Side chains at a nanobody's interface with a cupin protein

The target is a cupin type-2 domain-containing protein. Its binding site combines several strands with the loops around them, and the binder is a nanobody.

Target sequence: MLMQLNGVGVANVTFEPACRNNWHIHYGEKGGGQILLVTGGRGWYQEWGKEAQVLHAGDVVAIPVGVKHWHGAAKDSWFAHIAIEVPGENTSNEWLEPVSEEEYKKLK

Starting nanobody sequence: DVQLVESGGGLVQPGGSLRLSCAASGFTIGSRATGWFRQAPGKEREFIGSITSRGGLAFYAVSEKGRFTISRDNSKNTLYLQMNSLRPEDTAVYYCAAIRDTGGSNVKYYWGQGTLVTVSS

Predicted structure:
């Protein structure tokens, strides 16, 4: 977390090529979730059961509470974004299994 | 101090059903994400499905959707895998797992010792 003010957490995040988060979920009530503001490079965002979405600088992703997802760099590019933790009640994060290497390799 | 002990494996005919159990000790089953993996001979360990700590949400590998159900019983501190419509290709050692560490790109698990399921005529 780069900084926090009045319950709003903000981080500047950079991934080296091929680095990515595990599948995870943001929980919360009366708010919560996370917003990604892509600042550079090329990366991926994927919700469980859906196709991965390529991300470039200028893209904005709103990640709702309760959604199993991951994000990270493309295999041949660094990736950077601002992460904004949306305020809410009873918020927490739950980290799950790694993204399948076989499935990740298929992403362009 | 954390232990996971699988049981309920055995020989079953194609089309049959089997329920696996995973008794947890050293932690409360609902306090960690838990799940099932399997490893067939000569293959890598494969994710089957998981159930989240908060909310009890179940997620399944695409290939197993519809045949397998994960559940837990907090009063018995036990995770279950109900397997239906079993096929010979489901033959594997089945492992219970619990999330050990959290944080980004690196997750470690506590693993059980496994229980063998053989699906054969």
């Amino acid at each position: 977390m780069l900084m926090q003010l009045n319950g709003v957490g903000v981080a500047n995040v950079t991934f080296e090529p091929a680095c990515r988060n595990n599948w995870h979920i943001h929980y919360g009530e009366k708010g919560g979730g996370q917003i990604l503001l892509v600042t550079g490079g090329r990366g991926w965002y994927q919700e469980w059961g859906k196709e991965a979405q390529v991300l470039h600088a200028g893209d904005v992703v709103a990640i709702p509470v309760g959604v199993k997802h991951w994000h990270g760099a493309a295999k041949d590019s660094w990736f950077a974004h601002i992460a904004i933790e949306v305020p809410g009640e009873n918020t927490s994060n739950e980290w799950l299994e790694p993204v399948s290497e076989e499935e990740y390799k298929k992403l362009k | 101090d954390v232990q996971l002990v699988e049981s309920g494996g055995g020989l079953v005919q194609p089309g049959g059903s089997l329920r696996l159990s995973c008794a947890a000790s050293g932690f409360t089953i609902g306090s960690r994400a838990t799940g099932w993996f399997r490893q067939a001979p000569g293959k890598e360990r494969e994710f089957i499905g998981s159930i989240t700590s908060r909310g009890g949400l179940a997620f399944y590998a695409v290939s197993e959707k519809g045949r397998f159900t994960i559940s837990r019983d907090n009063s018995k501190n036990t995770l279950y895998l109900q397997m239906n419509s079993l096929r010979p290709e489901d033959t594997a050692v089945y492992y219970c797992a619990a999330i050990r560490d959290t944080g980004g790109s690196n997750v470690k698990y506590y693993w059980g010792q496994g229980t063998l399921v053989t699906v054969s005529s």

Nothing here comes from an assay: the structures and every effect on binding are a model's predictions. Residues are numbered sequentially along each chain, not by an antibody scheme.

At the start, the binder's CDR2 loop supplies much of the interface. Its R54 hydrogen-bonds to target Y27, N90, S92 and E94, its F59 rests against target I25, W48 and K68, and its T52 meets target L96. Framework residue F47 covers target W48 and E97, while CDR3 residues I99, V107 and Y109 touch target L96, N22 and E97, respectively. Each round mutates the best design so far and is compared with it.

Round 1 makes the mutations S50Q and T52H. In this variant, predicted recognition of the target is far poorer than in the starting design. Beforehand, binder S50 only grazes target K68 and E97, while binder T52 sits against target L96. The variant cannot be placed reliably on the target. Both new side chains are larger, so crowding is plausible, but their effects cannot be separated.

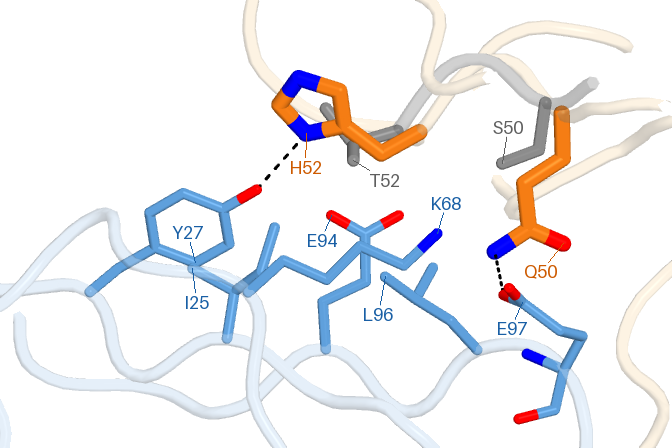
T52H and S50Q near target K68, L96 and E97, with old side chains gray, new ones orange and target residues blue. Each close-up shows one of several predicted models, with close polar atoms joined by dashes; a bond that most other predictions lack is treated as absent in the text.

Round 2 combines S53N, R54P and G103Y, which would seem to leave predicted affinity much lower. The backbones of binder S53 and R54 originally bond to target E94, while G103 in CDR3 has no lasting contact. No dependable binding geometry emerges afterward. Proline removes both arginine's polar side chain and a backbone NH, making it a reasonable suspect, though it is not tested alone.

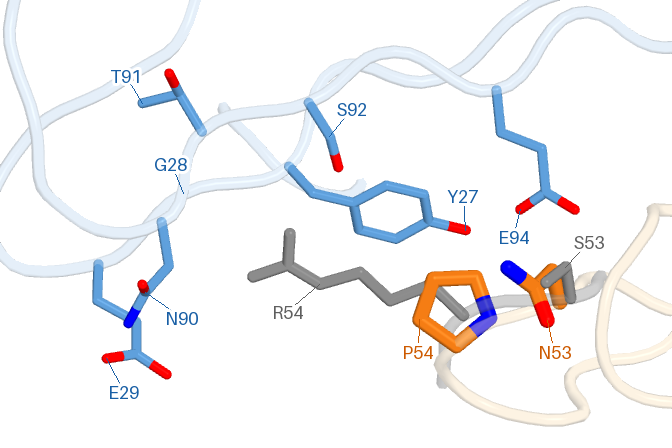
R54P and S53N beside target Y27, N90, S92 and E94.

Round 3 tries T52R. If it is introduced, binding is expected to weaken sharply. The compact threonine fits against target L96, whereas the arginine variant has no clear placement. A long, charged side chain probably lacks room beside that hydrophobic residue.

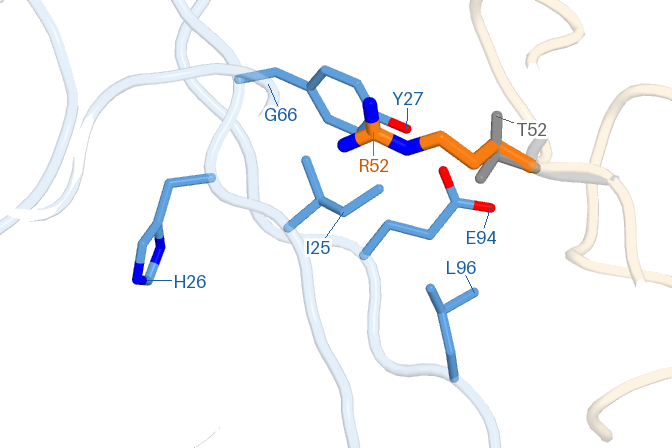
T52R laid onto the earlier design's pose, near target I25, Y27, E94 and L96.

Round 4 turns to CDR3. With T102A, predicted affinity rises. Threonine only skims target W95, but alanine settles against it. The backbones of binder G103 and N106 also gain hydrogen bonds to target N22, and binder V107 picks up target P98. Trimming a branched side chain may let the whole loop sit closer. T102A is carried forward.

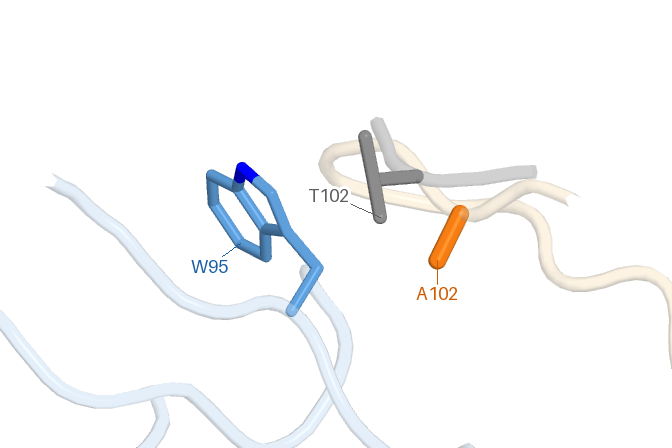
T102A beside target W95.

Round 5 brings S53T, S105I and V107I, and my read of the prediction is a large loss in affinity. Before the change, the backbone of binder S53 bonds to target E94, binder S105 brushes target R20 and N22, and binder V107 leans on target P98. Afterward the complex is too uncertain to describe, so the contacts cannot identify the cause.

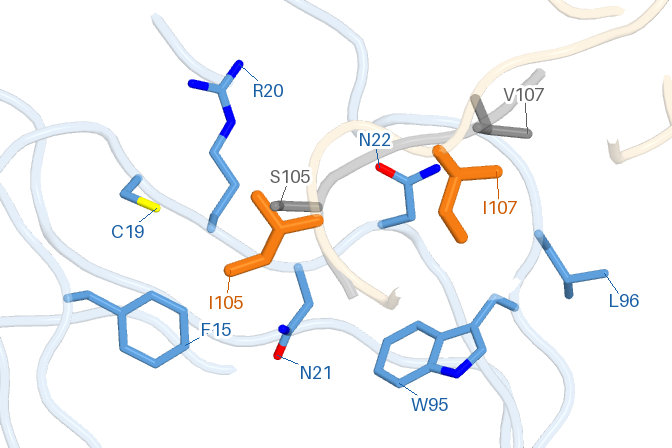
V107I and S105I near target R20, N21, N22 and W95.

Round 6 makes A33M in CDR1, and the computed consequence for complex formation is a loss. Alanine lies at the edge of contact with target E94 and L96, and methionine reaches far enough to press on that leucine. The contacts do not explain the decline, a reminder that added packing need not help.

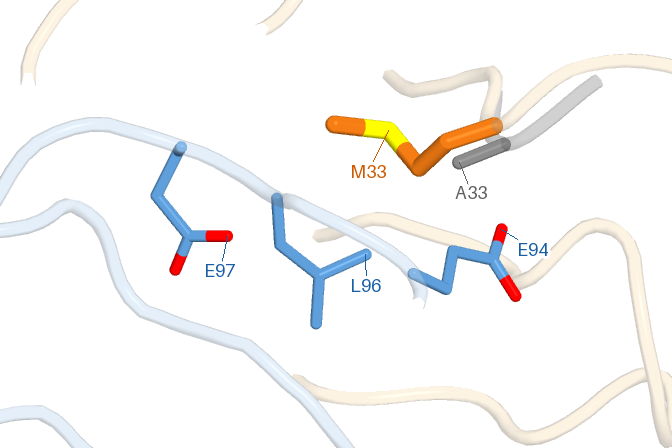
A33M near target E94, L96 and E97.

Round 7 tests T52L. In this variant, modelled recognition is much poorer than in the best design so far. Leucine might seem a natural partner for target L96, which the threonine touches, yet the variant finds no convincing pose. With histidine and arginine also appearing in heavy losses, size looks a likelier problem here than polarity.

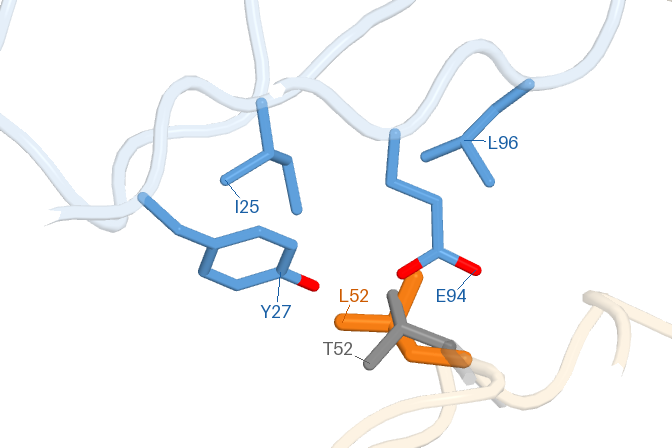
T52L among target I25, Y27, E94 and L96.

Round 8 joins S53R, R54F and I99V, and it would seem that they leave computed affinity lower. The backbone hydrogen bonds to target Y27 and E94 survive, and the new phenylalanine lies against both residues. Its ring cannot reproduce arginine's bonds to target N90 and S92, however, and the shorter valine at binder position 99 loses steady contact with target L96. Either loss could contribute.

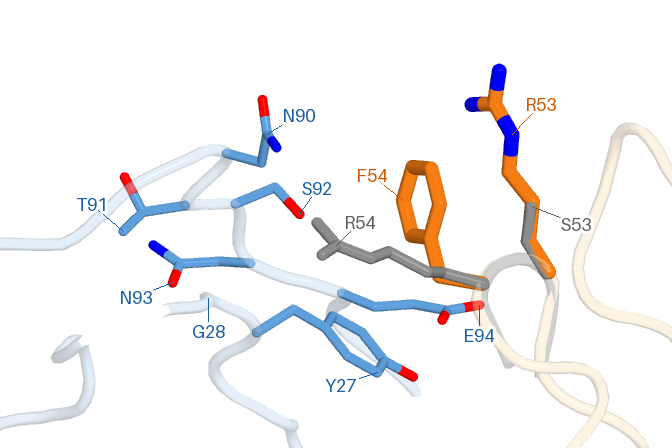
R54F and S53R near target Y27, N90, S92 and E94.

Round 9 tries A102W. If this mutation enters the binder, binding is predicted to weaken greatly. Alanine nestles against target W95, while the much larger tryptophan hardly meets it. The backbone bonds from binder G103 and N106 to target N22 disappear too, suggesting that bulk here lifts the loop away.

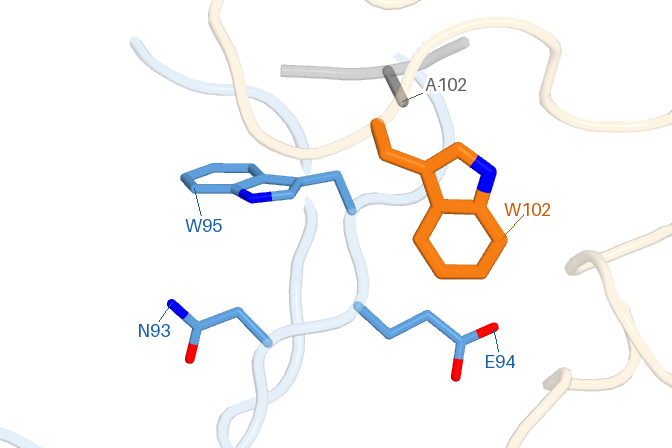
A102W beside target N93, E94 and W95.

Round 10 pairs A102V with G103Y. With these, modelled affinity falls. Valine keeps the contact with target W95, but tyrosine finds no steady partner, and the backbone bonds from binder positions 103, 104 and 106 to target N22 are lost. Valine's branching or the loss of glycine's flexibility could reshape the loop.

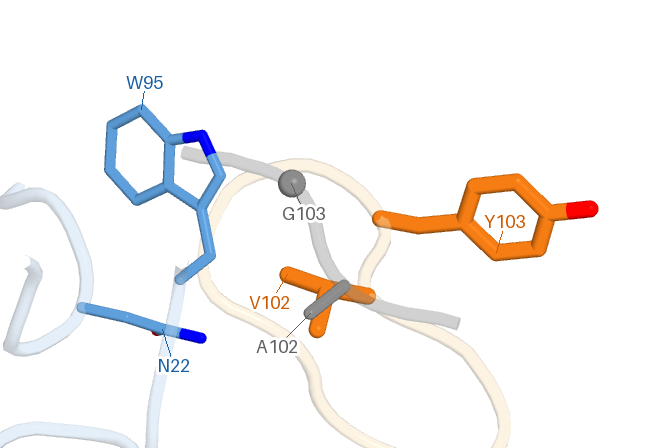
A102V and G103Y near target N22 and W95.

Round 11 makes S53Y and F59L, and I read the prediction as a steep drop in affinity. Binder S53 originally offers its backbone to target E94, and the ring of binder F59 spans target I25, W48 and K68. The variant has no trustworthy pose. Leucine may cover that patch less well, or tyrosine may crowd CDR2.

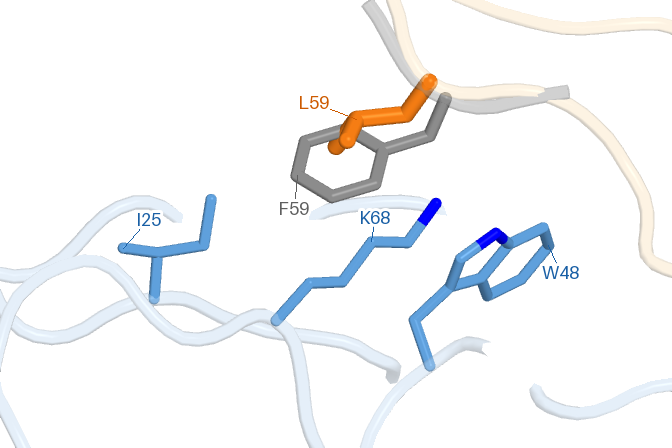
F59L laid onto the earlier design's pose, near target I25, W48 and K68.

Round 12 introduces G104P and T107's predecessor change V107T together, and the predicted result for complex formation is a gain. Proline preserves glycine's backbone-to-backbone bond with target N22 and adds packing against target W95. Threonine, similar to valine in shape, stays against target P98 while adding hydrogen bonds to target N22 and the backbone of target L96. Binder T52 loses its packing on that leucine. Either mutation could drive the gain, and both are carried forward.

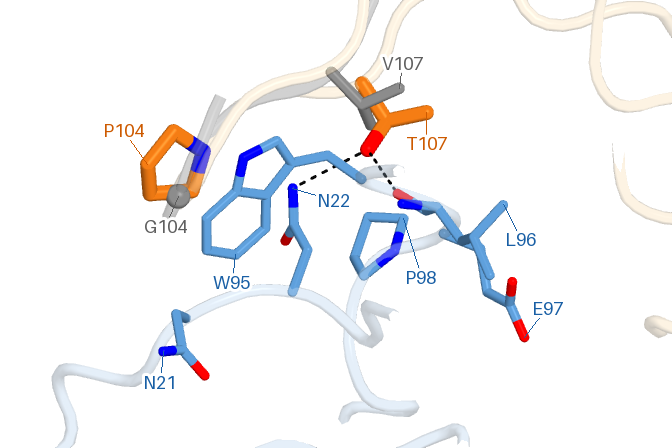
G104P and V107T near target N22, W95, L96 and P98.

Round 13 tests G103L and S105T. In this variant, computed recognition is poorer than in the best design so far. Binder position 103 retains its backbone bond to target N22. Serine at binder position 105 grazes that asparagine, and threonine adds only faint contact with target R20 and N21. These small differences leave the loss unexplained.

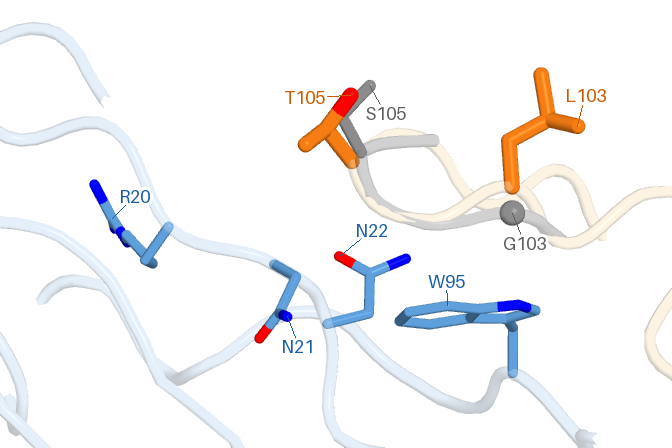
G103L and S105T near target R20, N21, N22 and W95.

Round 14 combines S50E, N106G and Y109E, which appear to leave predicted affinity lower. Where serine scarcely reached target K68, binder E50 forms a salt bridge, but it also approaches the like charge of target E97. Binder position 109 remains peripheral. In CDR3, positions 103 and 106 lose their bonds to target N22, A102 leaves target W95, and T107 loses its bond to target L96. New packing by binder I99 on target E97 and binder D101 on target W95 apparently does not compensate.

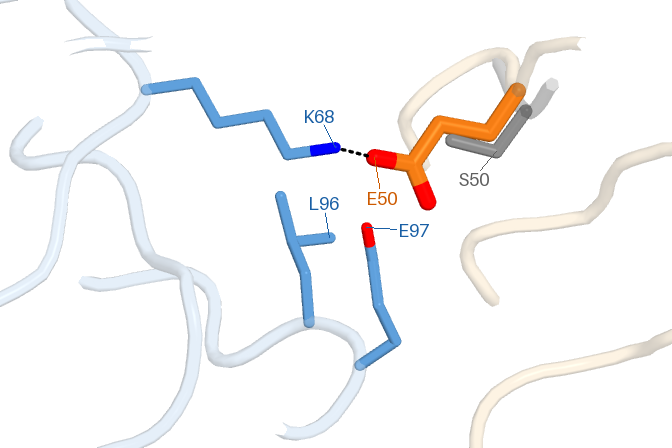
S50E near target K68, L96 and E97.

Round 15 makes S53A, S105W and T107V. With these, the binder's expected affinity rises. Whereas serine only brushed target N22, tryptophan spreads across target F15, C19, R20 and N21. Alanine keeps the backbone bond to target E94, which needs no hydroxyl. The restored valine gives up threonine's hydrogen bonds but still meets target P98. The broad tryptophan contact is a plausible source of the gain, although no variant isolates it. All three mutations are carried forward.

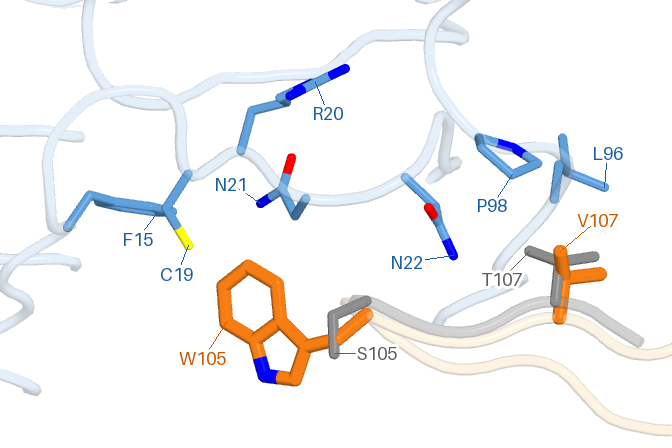
T107V and S105W near target F15, C19, R20, N21 and P98.

Round 16 pairs A33Y with Y109R, and my reading of the model is a large loss in affinity. Unlike the small alanine, tyrosine hydrogen-bonds to target K68 and E97 and presses on target L96 and E97. Binder T52 gains a bond to target Y27, and the new arginine remains marginal. Meanwhile, binder F47 loses target E97 and binder I99 loses target L96. As with methionine, extra bulk at binder position 33 may disturb the fit even as it adds contacts.

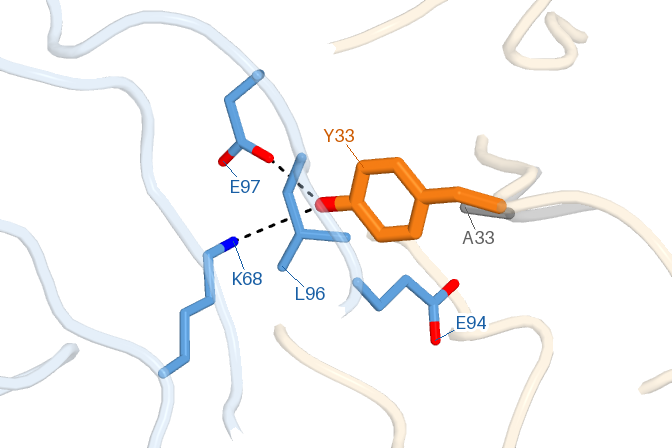
A33Y among target K68, E94, L96 and E97.

Round 17 makes G103F alone, and the modelled consequence for complex formation is a loss. The backbone bond to target N22 persists, and the ring gains no packing, so the contacts offer no explanation. Glycine may permit a loop shape that is costly for residues with side chains.

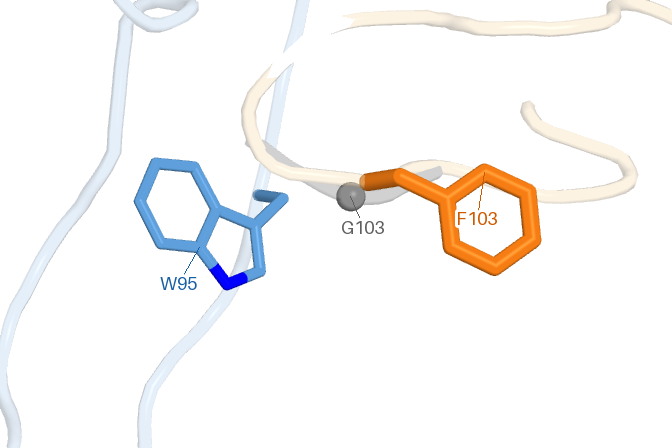
G103F beside target W95.

Round 18 tests G103K and V107A. In this variant, predicted recognition is far poorer than in the best design so far. Lysine keeps the backbone bond to target N22, and alanine still touches target P98, so the contacts do not account for the drop. Replacing glycine may strain the loop, and alanine offers less hydrophobic surface than valine.

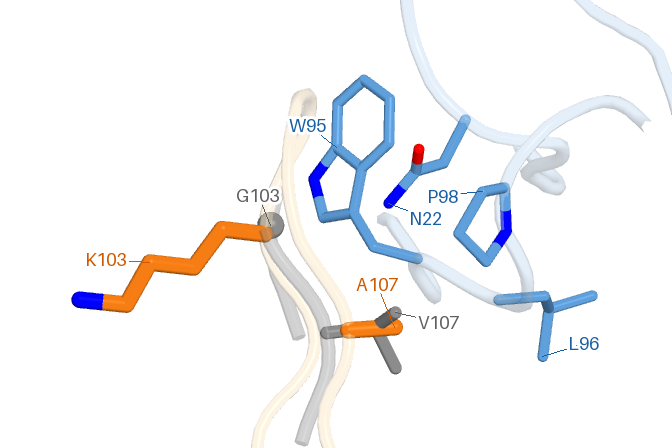
V107A and G103K near target N22, W95, L96 and P98.

The best design overall comes from round 15. It differs from the start by S53A, T102A, G104P and S105W, and is predicted to bind far better, with a confidently modelled interface.

Final nanobody sequence: DVQLVESGGGLVQPGGSLRLSCAASGFTIGSRATGWFRQAPGKEREFIGSITARGGLAFYAVSEKGRFTISRDNSKNTLYLQMNSLRPEDTAVYYCAAIRDAGPWNVKYYWGQGTLVTVSS

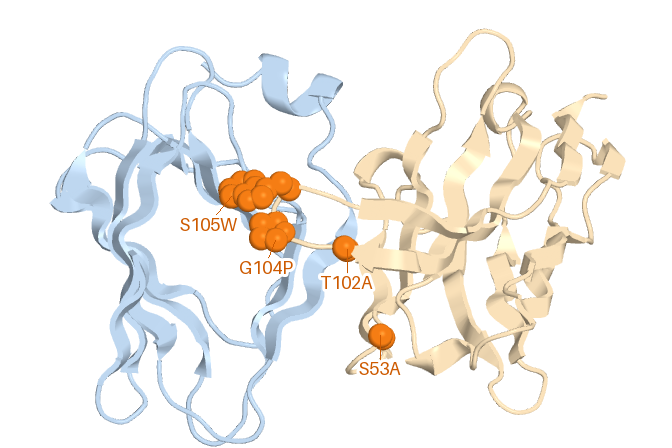
The whole final complex, with the target pale blue, the binder pale orange and side chains that differ from the start as orange spheres.

The predictions favor a binder that holds this target with both CDR2 and CDR3. In and around CDR2, they favor keeping aromatic F47 and F59 against target W48, which the backbone of binder Y60 also bonds, and keeping R54 to reach target N90 and S92. Binder position 53 meets target E94 through its backbone, so a small serine or alanine is enough.

In CDR3, the favored arrangement has isoleucine at 99 against target L96, alanine at 102 and proline at 104 against target W95, and glycine at 103, with the loop's backbone bonded to target N22. Tryptophan at binder position 105 covers the target patch around F15 and R20, and valine or threonine at binder position 107 suits target P98.

The predictions argue against enlarging binder positions 33, 52, 102 and 103. Less certainly, because those mutations come in combinations, they also argue against longer side chains at binder position 50 and against replacing binder R54 or F59. A new contact is most promising when it leaves the backbone bonds to target N22 and E94 and the surrounding packing in place.